The starting design was a 63-residue minibinder of three helices, set against a type II toxin-antitoxin system MqsR family toxin from Xanthomonadales. All structures and outcomes here were computed, and none was measured in an experiment.

Target sequence: MVTQPPERKADADYSLTRVHELANRESVHYAGTRVQVDVANLGYGLEEICACLSSLRPTDFSHAERYTPRGPWHDVYKLAWGLPGRAPDDLYVKFRMDDDVLVIELCSFHQHR

Starting binder sequence: DEVELDEEEEEIFDAVDEFYDMGEIPYVEEIFANLPEEQARRIMTKLIQVREELLAREAARAA

Computed backbone of the complex, before any changes:
Amino acid sequence: MVTQPPERKADADYSLTRVHELANRESVHYAGTRVQVDVANLGYGLEEICACLSSLRPTDFSHAERYTPRGPWHDVYKLAWGLPGRAPDDLYVKFRMDDDVLVIELCSFHQHR
Amino acid sequence: DEVELDEEEEEIFDAVDEFYDMGEIPYVEEIFANLPEEQARRIMTKLIQVREELLAREAARAA
């Protein structure tokens, strides 16, 4: 295999203030098929997704990555999160925002490892 | 019957799944241009399986 791993950087590409604003308005779309299956397998819906995204902190940030040189950056967060009264899930959360910053495009939302 | 991807393949799968769903086909083509054909085939087979799973879930919810 001659391909390189995705390009990574240590700084988030998207403002958490904007992430929280969009999540609070439920301006979240699924970008991909597997993310929808994974969310359903966790027993989550849009409300849970938005609550999780609203809770992201800078200390949860892992890295940003992009898959092609001209493609969009994606921010990756890793955190323990769950509904009250249940054990938290150990989540891998990845998203991007397009140029107009009107919606969070959720790309990954699953237990990591 | 079910395809299992290794860790590197899972990252590639996620990118392809996203870009395909978003209609960003040139990015998909760029990724596949840098993969062995066998690996690209495994990823596409997994995409079909995941899409079938989503459709089955939607059908069950509507019933």
């Amino acid at each position: 295999m001659v391909t390189q791993p995705p390009e990574r950087k240590a700084d988030a590409d998207y403002s958490l203030t904007r992430v929280h604003e969009l999540a609070n308005r439920e301006s979240v779309h699924y970008a991909g098929t597997r993310v929808q299956v994974d969310v359903a397998n966790l027993g989550y819906g849009l409300e849970e997704i938005c609550a999780c995204l609203s809770s992201l902190r800078p200390t949860d940030f892992s890295h940003a990555e992009r898959y092609t040189p001209r493609g969009p950056w994606h921010d990756v967060y890793k955190l323990a999160w769950g509904l009250p009264g249940r054990a938290p899930d150990d989540l891998y959360v990845k998203f991007r925002m397009d140029d107009d910053v009107l919606v969070i495009e959720l790309c990954s939302f699953h237990q990591h490892r | 019957d079910e395809v299992e991807l290794d860790e590197e393949e899972e990252e590639i799968f996620d990118a392809v799944d996203e870009f395909y769903d978003m209609g960003e086909i040139p990015y998909v083509e760029e990724i596949f241009a840098n993969l062995p054909e066998e690996q690209a085939r495994r990823i596409m087979t997994k995409l079909i399986q995941v899409r079938e799973e989503l459709l089955a879930r939607e059908a069950a919810r509507a019933a």

Helix 1 supplied most of the interface. Its Glu10 and Asp14 formed salt bridges with target Arg34, its Asp17 and Asp21 hydrogen-bonded to the target backbone from Gly32 to Arg34, and its Glu18 engaged target His74 and Arg96. Binder Glu24, in the following loop, also paired with that arginine. Helix 2 laid Tyr27 against the target loop from Arg70 to Pro72, while helix 3 ran along the target helix from Thr33 to Asn41. Every mutation below was made in the binder.

## Mutant 1: position 11

When we introduced p.Glu11His, we saw tighter predicted binding. The glutamate had sat in helix 1 near target Glu65, whereas histidine packed against target Pro6, and binder Asp14 gained contact with target Tyr67. Replacing a repelled charge with a mostly neutral ring probably helped. This mutant became the running best.

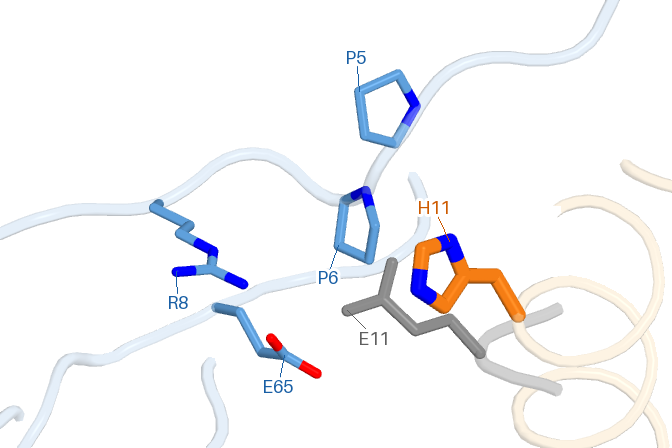
The p.Glu11His site, with the old side chain gray, the new one orange, and target Pro5, Pro6, Arg8 and Glu65 blue. Throughout, dashed lines are the polar contacts of just the one model drawn; the text follows the consensus of the predictions, so the two can differ.

## Mutant 2: position 34

Placed in the running best, p.Asn34Ser seemed inconsequential for predicted binding. Both small polar residues merely grazed the target's N-terminus from helix 2, so there was apparently little to gain or lose. Asparagine stayed.

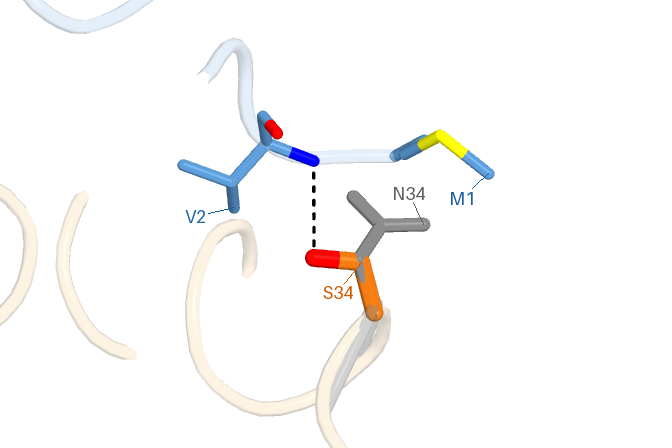
The p.Asn34Ser site beside target Met1 and Val2.

## Mutant 3: positions 19, 27 and 54

Carrying p.Phe19Leu, p.Tyr27Trp and p.Leu54Ala, the binder was predicted to attach far less firmly. Leucine lost phenylalanine's packing against target Tyr67 and Pro72. Tryptophan rested on target Thr68, giving up tyrosine's hold on the neighboring loop, and alanine scarcely reached the target helix. Any of these losses could have mattered, and the set was dropped.

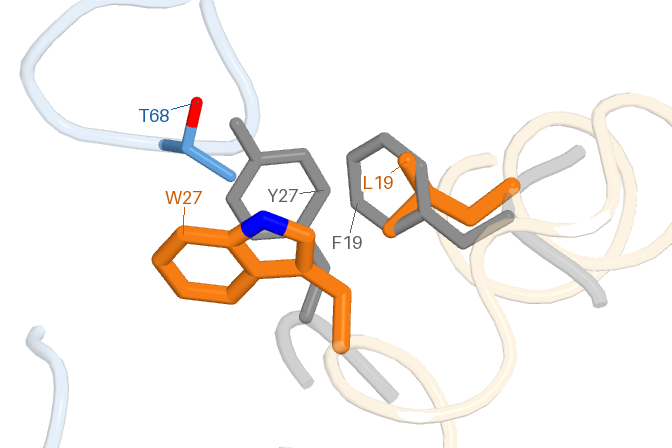
The p.Tyr27Trp and p.Phe19Leu sites with target Thr68, the old binder overlaid on the new pose.

## Mutant 4: position 18

Introducing p.Glu18Arg gave far looser predicted binding. The glutamate had hydrogen-bonded to target His74, touched Cys107 and paired with Arg96. The mutant could not be placed reliably and was discarded; a positive charge facing target Arg96 was a plausible cause.

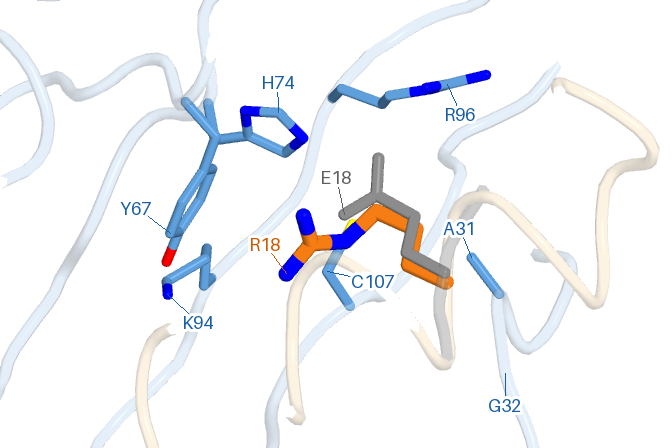
The p.Glu18Arg site among target residues including His74, Lys94, Arg96 and Cys107.

## Mutant 5: positions 8 and 24

In the running best, p.Glu8Ile and p.Glu24Thr appeared strongly unfavorable to modelled binding. Binder Glu8 had hydrogen-bonded to target Thr3, and binder Glu24 had formed a salt bridge with target Arg96. Neither new side chain offered the same chemistry, but no dependable binding arrangement emerged to inspect. Both glutamates stayed.

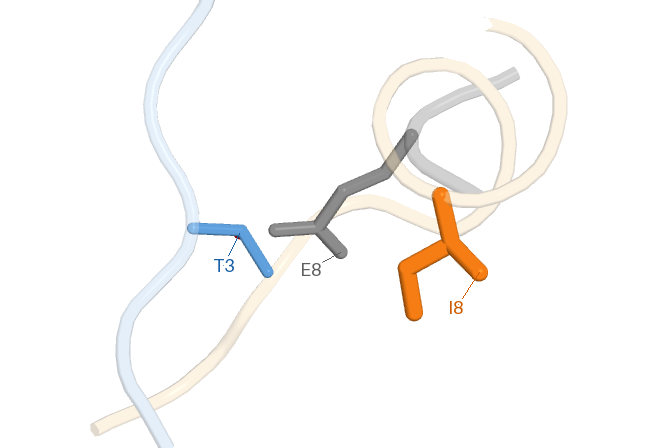
The p.Glu8Ile site near target Thr3, the mutant overlaid on the earlier pose.

## Mutant 6: positions 8, 18 and 24

With p.Glu8Asp, p.Glu18Asp and p.Glu24Asp, the binder was expected to hold much less firmly. Its Asp8 and Asp24 made no lasting contacts, and its Asp18 kept the bridge to target Arg96 but lost His74. New contacts from binder Asp14 to target Lys94 and Ser108 did not compensate. Since charge was conserved, shorter reach was the likely problem. The set was rejected.

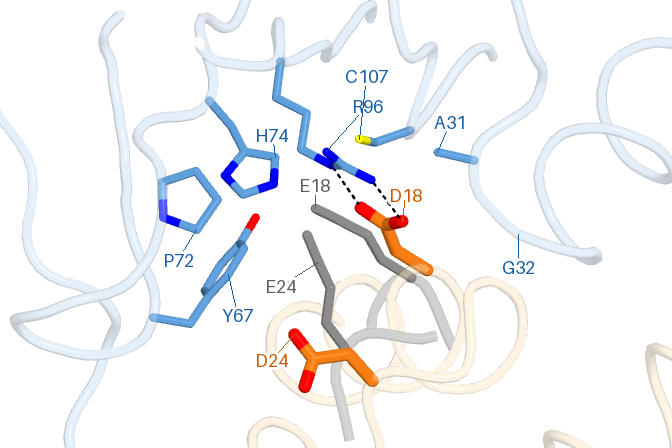
The p.Glu18Asp and p.Glu24Asp sites with target Ala31, His74, Arg96 and Cys107.

## Mutant 7: position 8

When we introduced p.Glu8Phe, computed binding became far looser. The ring lay against target Gln4 and Pro5, but the hydrogen bond to target Thr3 disappeared, as did binder Asp14's contact with target Tyr67. This end of helix 1 seemed better served by a polar group than by aromatic bulk, and glutamate was retained.

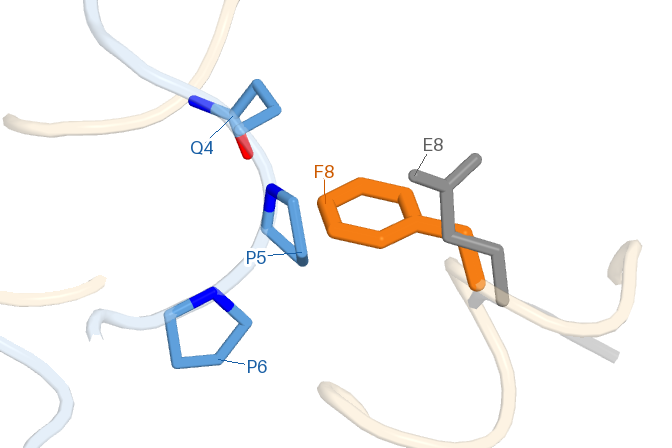
The p.Glu8Phe site with target Gln4, Pro5 and Pro6, the old binder overlaid on the new pose.

## Mutant 8: positions 15, 18 and 27

Together, p.Ala15Val, p.Glu18Asn and p.Tyr27Ser seemed highly unfavorable to predicted binding. Valine still met target Tyr67, but asparagine kept only target Cys107, serine lost the target loop, and the binder shifted. Losing a charge and a ring plausibly cost the most, although the effects were not separated. None was kept.

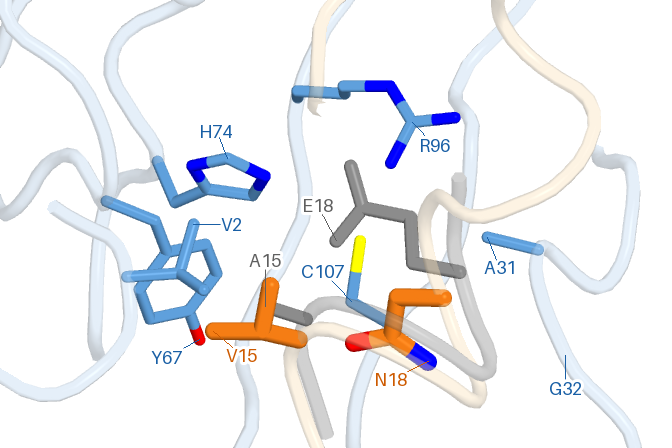
The p.Glu18Asn and p.Ala15Val sites with target Tyr67, His74, Arg96 and Cys107.

## Mutant 9: position 46

Carrying p.Lys46Asp, the binder attached far less firmly in the model. The helix 3 lysine had only brushed target Arg34. An acid might look like a better neighbor for arginine, yet aspartate found no stable partner, and binder Asp14 lost target Tyr67. These contacts did not explain so large a drop. Lysine stayed.

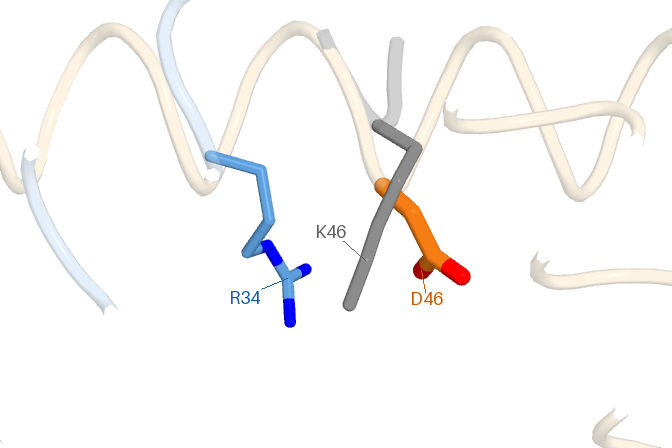
The p.Lys46Asp site with target Arg34.

## Mutant 10: positions 20 and 57

Introducing p.Tyr20Ala and p.Arg57Leu produced tighter predicted binding. Binder position 20 had no persistent target contact before or after. At position 57, arginine's hydrogen bond to target Asn41 gave way to leucine packing against target Val37. That hydrophobic pairing may have helped, but neither mutation was tried alone. Both entered the running best.

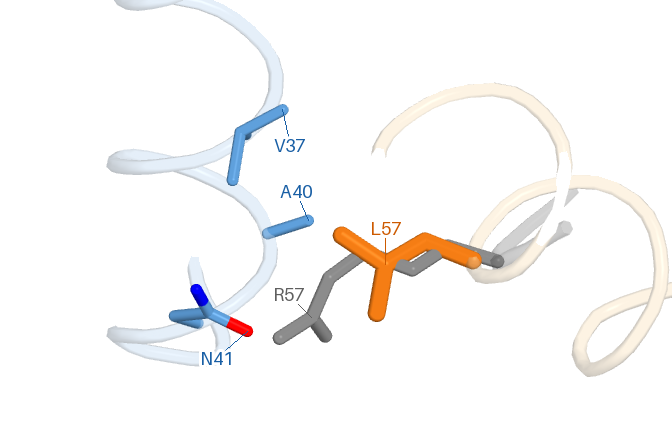
The p.Arg57Leu site with target Val37, Ala40 and Asn41.

## Mutant 11: positions 19, 51 and 57

Placed in the running best, p.Phe19Tyr, p.Arg51Gln and p.Leu57Ile seemed to matter little for computed binding. Tyrosine only skimmed target Tyr67 and Pro72, where phenylalanine had packed. Meanwhile glutamine settled against target Thr33 and isoleucine added target Ala40. Gains and losses may have cancelled, and the running best stood.

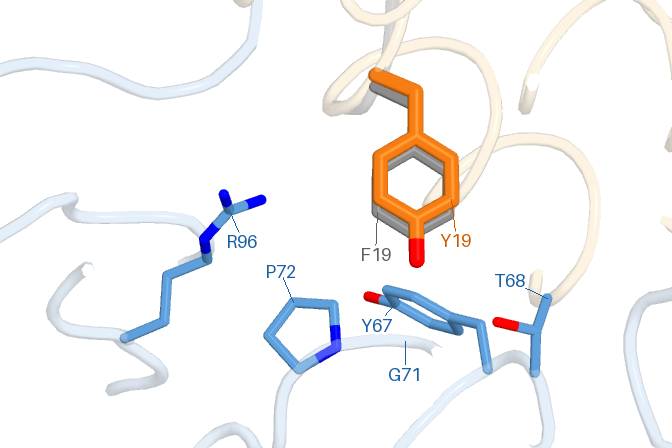
The p.Phe19Tyr site with target Tyr67, Thr68, Gly71, Pro72 and Arg96.

## Mutant 12: positions 20, 26 and 29

Bearing p.Ala20Ile, p.Pro26Glu and p.Glu29Val, the binder was predicted to attach about as firmly as before. None of these positions in helices 1 and 2 engaged the target in either form, which probably explained their tolerance. The mutations were not carried forward.

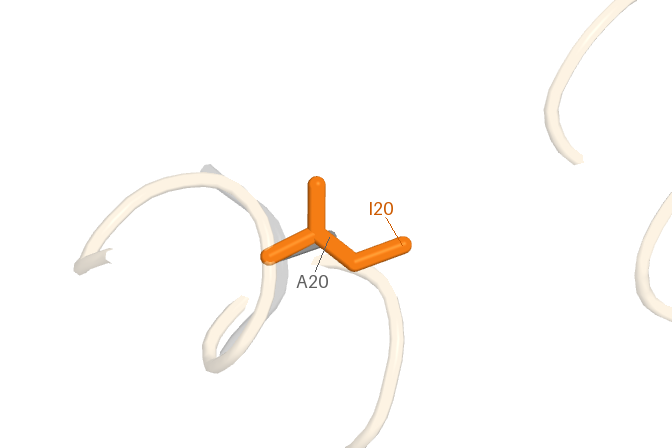
The p.Ala20Ile site, with no target residue near enough to draw.

## Mutant 13: positions 17, 50 and 53

When we introduced p.Asp17Val, p.Val50Ile and p.Glu53Gln, modelled binding loosened greatly. The binder shifted, and all three positions lost their contacts along target Gly32 to Val37. Valine could not replace aspartate's hydrogen bonds to target Thr33 and Arg34, a likely contributor, though the two helix 3 changes may have shared the blame. All were dropped.

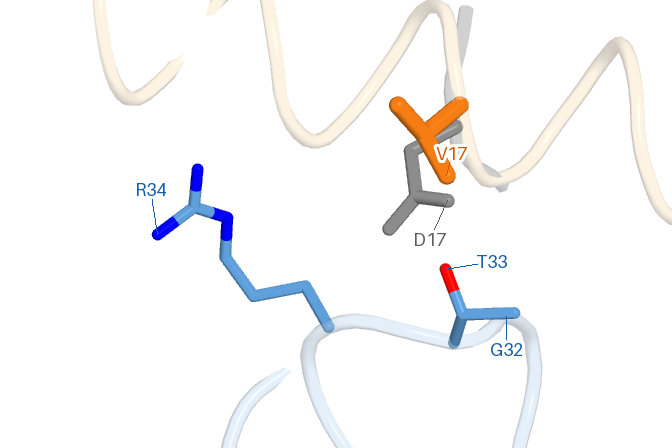
The p.Asp17Val site with target Gly32, Thr33 and Arg34.

## Mutant 14: positions 24, 31 and 53

The combination of p.Glu24Gln, p.Ile31Ser and p.Glu53Gly appeared unfavorable to predicted binding. Neutral glutamine avoided a like charge at target Asp98 but forfeited the salt bridge to target Arg96. Glycine hardly reached target Val37, while binder position 31 remained marginal. The lost bridge and packing perhaps outweighed the relief, and the mutant was set aside.

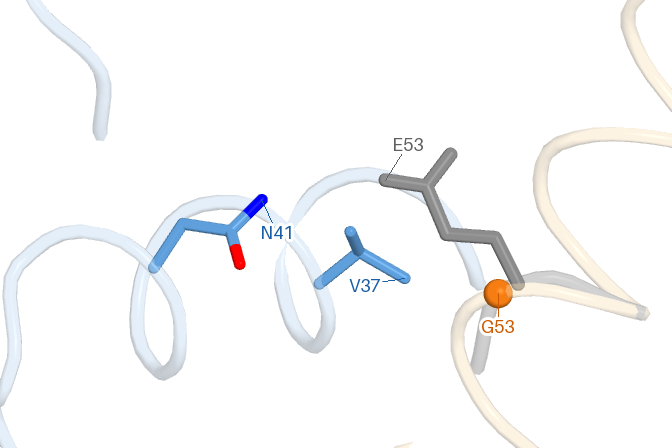
The p.Glu53Gly site with target Val37 and Asn41.

## Mutant 15: positions 21, 53 and 57

Carrying p.Asp21Ser, p.Glu53Lys and p.Leu57Ile, the binder was expected to attach more firmly. Serine preserved the hydrogen bond to the backbone of target Gly32, lysine still leaned on target Val37, and isoleucine covered target Ala40 as well as Val37. Farther away, binder Glu8 and His11 gained hydrogen bonds with target Gln4. The contacts singled out no one cause, and all three mutations joined the running best.

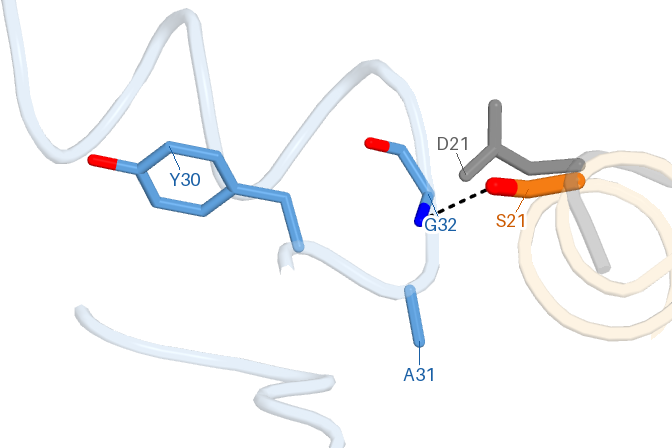
The p.Asp21Ser site with target Tyr30, Ala31 and Gly32.

## Mutant 16: position 12

Introducing p.Ile12Ser led to far looser predicted binding. The isoleucine had packed against target Val2, and the mutant had no trustworthy placement. A small polar residue may have removed that hydrophobic contact or unsettled the binder's own fold. Isoleucine stayed.

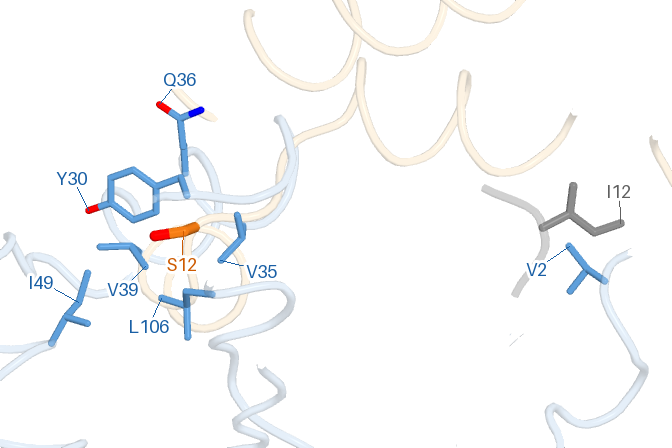
The p.Ile12Ser site with target residues including Val2, Tyr30 and Val35, the mutant overlaid on the earlier pose.

## Mutant 17: positions 17, 27 and 54

In the running best, p.Asp17Glu, p.Tyr27Gly and p.Leu54Phe seemed strongly unfavorable to computed binding. The longer acid kept its bonds to the target backbone but lost the one to the Thr33 side chain. Glycine left target Arg70 and Gly71 without a ring to rest on, and phenylalanine missed target Val37. Each loss could have contributed, and the set was rejected.

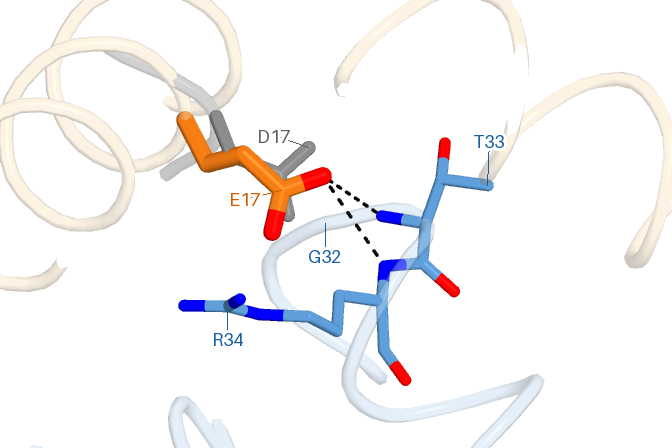
The p.Asp17Glu site with target Gly32, Thr33 and Arg34.

## Mutant 18: position 57

With p.Ile57Leu, the binder held with about equal firmness in the model. Both isomers packed against target Val37 and Ala40, and isoleucine was retained. This reversal suggested that mutant 15 owed its gain to binder Ser21, Lys53 or both.

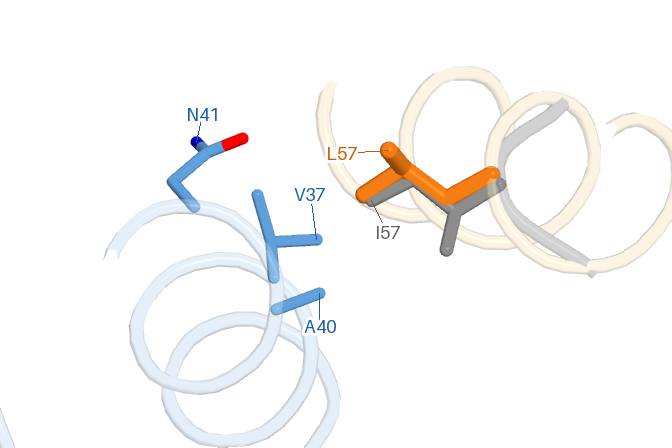
The p.Ile57Leu site with target Val37, Ala40 and Asn41.

## Mutant 19: positions 50 and 61

When we introduced p.Val50Ala and p.Arg61Phe, we saw much looser predicted binding. Alanine kept target Thr33 but lost Arg34, and phenylalanine gave up arginine's faint contact with target Ala40 and Tyr44. Binder Lys46 now lay near the like charge of target Arg34, and the hydrogen bonds to target Gln4 vanished. Poorer seating of helix 3 was a possible cause. Neither mutation was kept.

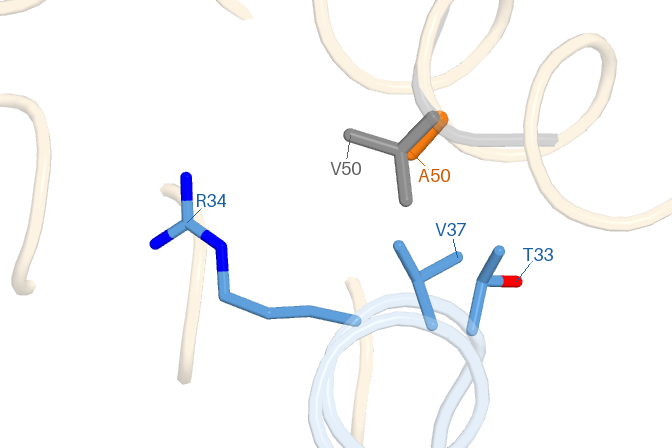
The p.Val50Ala site with target Thr33, Arg34 and Val37.

## The final design and the target's preferences

Mutant 15 was the overall best, with far better predicted binding than the start. It carried p.Glu11His, p.Tyr20Ala, p.Asp21Ser, p.Glu53Lys and p.Arg57Ile, and its interface was modelled with confidence.

Final binder sequence: DEVELDEEEEHIFDAVDEFASMGEIPYVEEIFANLPEEQARRIMTKLIQVREKLLAIEAARAA

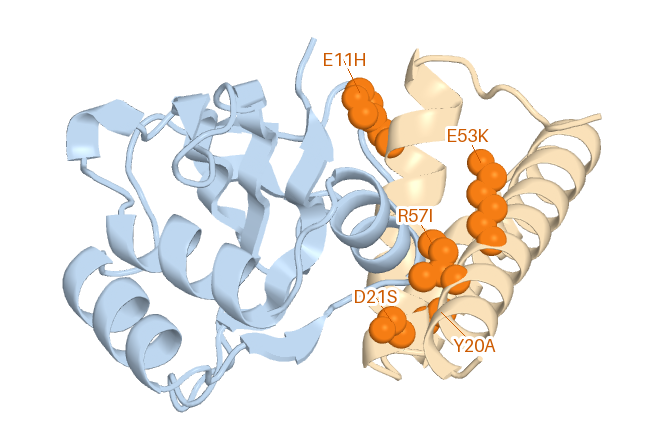
The final complex, with the target pale blue, the binder pale orange, and side chains that differ from the start as orange spheres.

The predictions favored binder acids of the proper reach: Glu18 and Glu24 at target Arg96, and Asp17 at the start of the target helix, where exposed backbone amides suit a carboxylate. Binder Glu10 and Asp14 paired with target Arg34 but were never varied. Near the target's N-terminus, the favored binder residues were a polar Glu8, a hydrophobic Ile12, and histidine in place of an acid at position 11.

Around these, the best design set binder Phe19 and Tyr27 against the target loop spanning Tyr67 to Pro72, and binder Val50, Leu54 and Ile57 along the target helix, with leucine serving equally at 57. Binder position 21 accepted a small hydrogen-bonding residue and position 53 a long one able to pack. Most of these positions changed only in groups, so their individual roles were less certain.

The predictions argued against reversing the charge of binder Glu18, shortening or neutralizing the interface acids, and trimming the aromatic and aliphatic side chains that packed against the target. They also disfavored aspartate in place of binder Lys46, however inviting the nearby target arginine looked.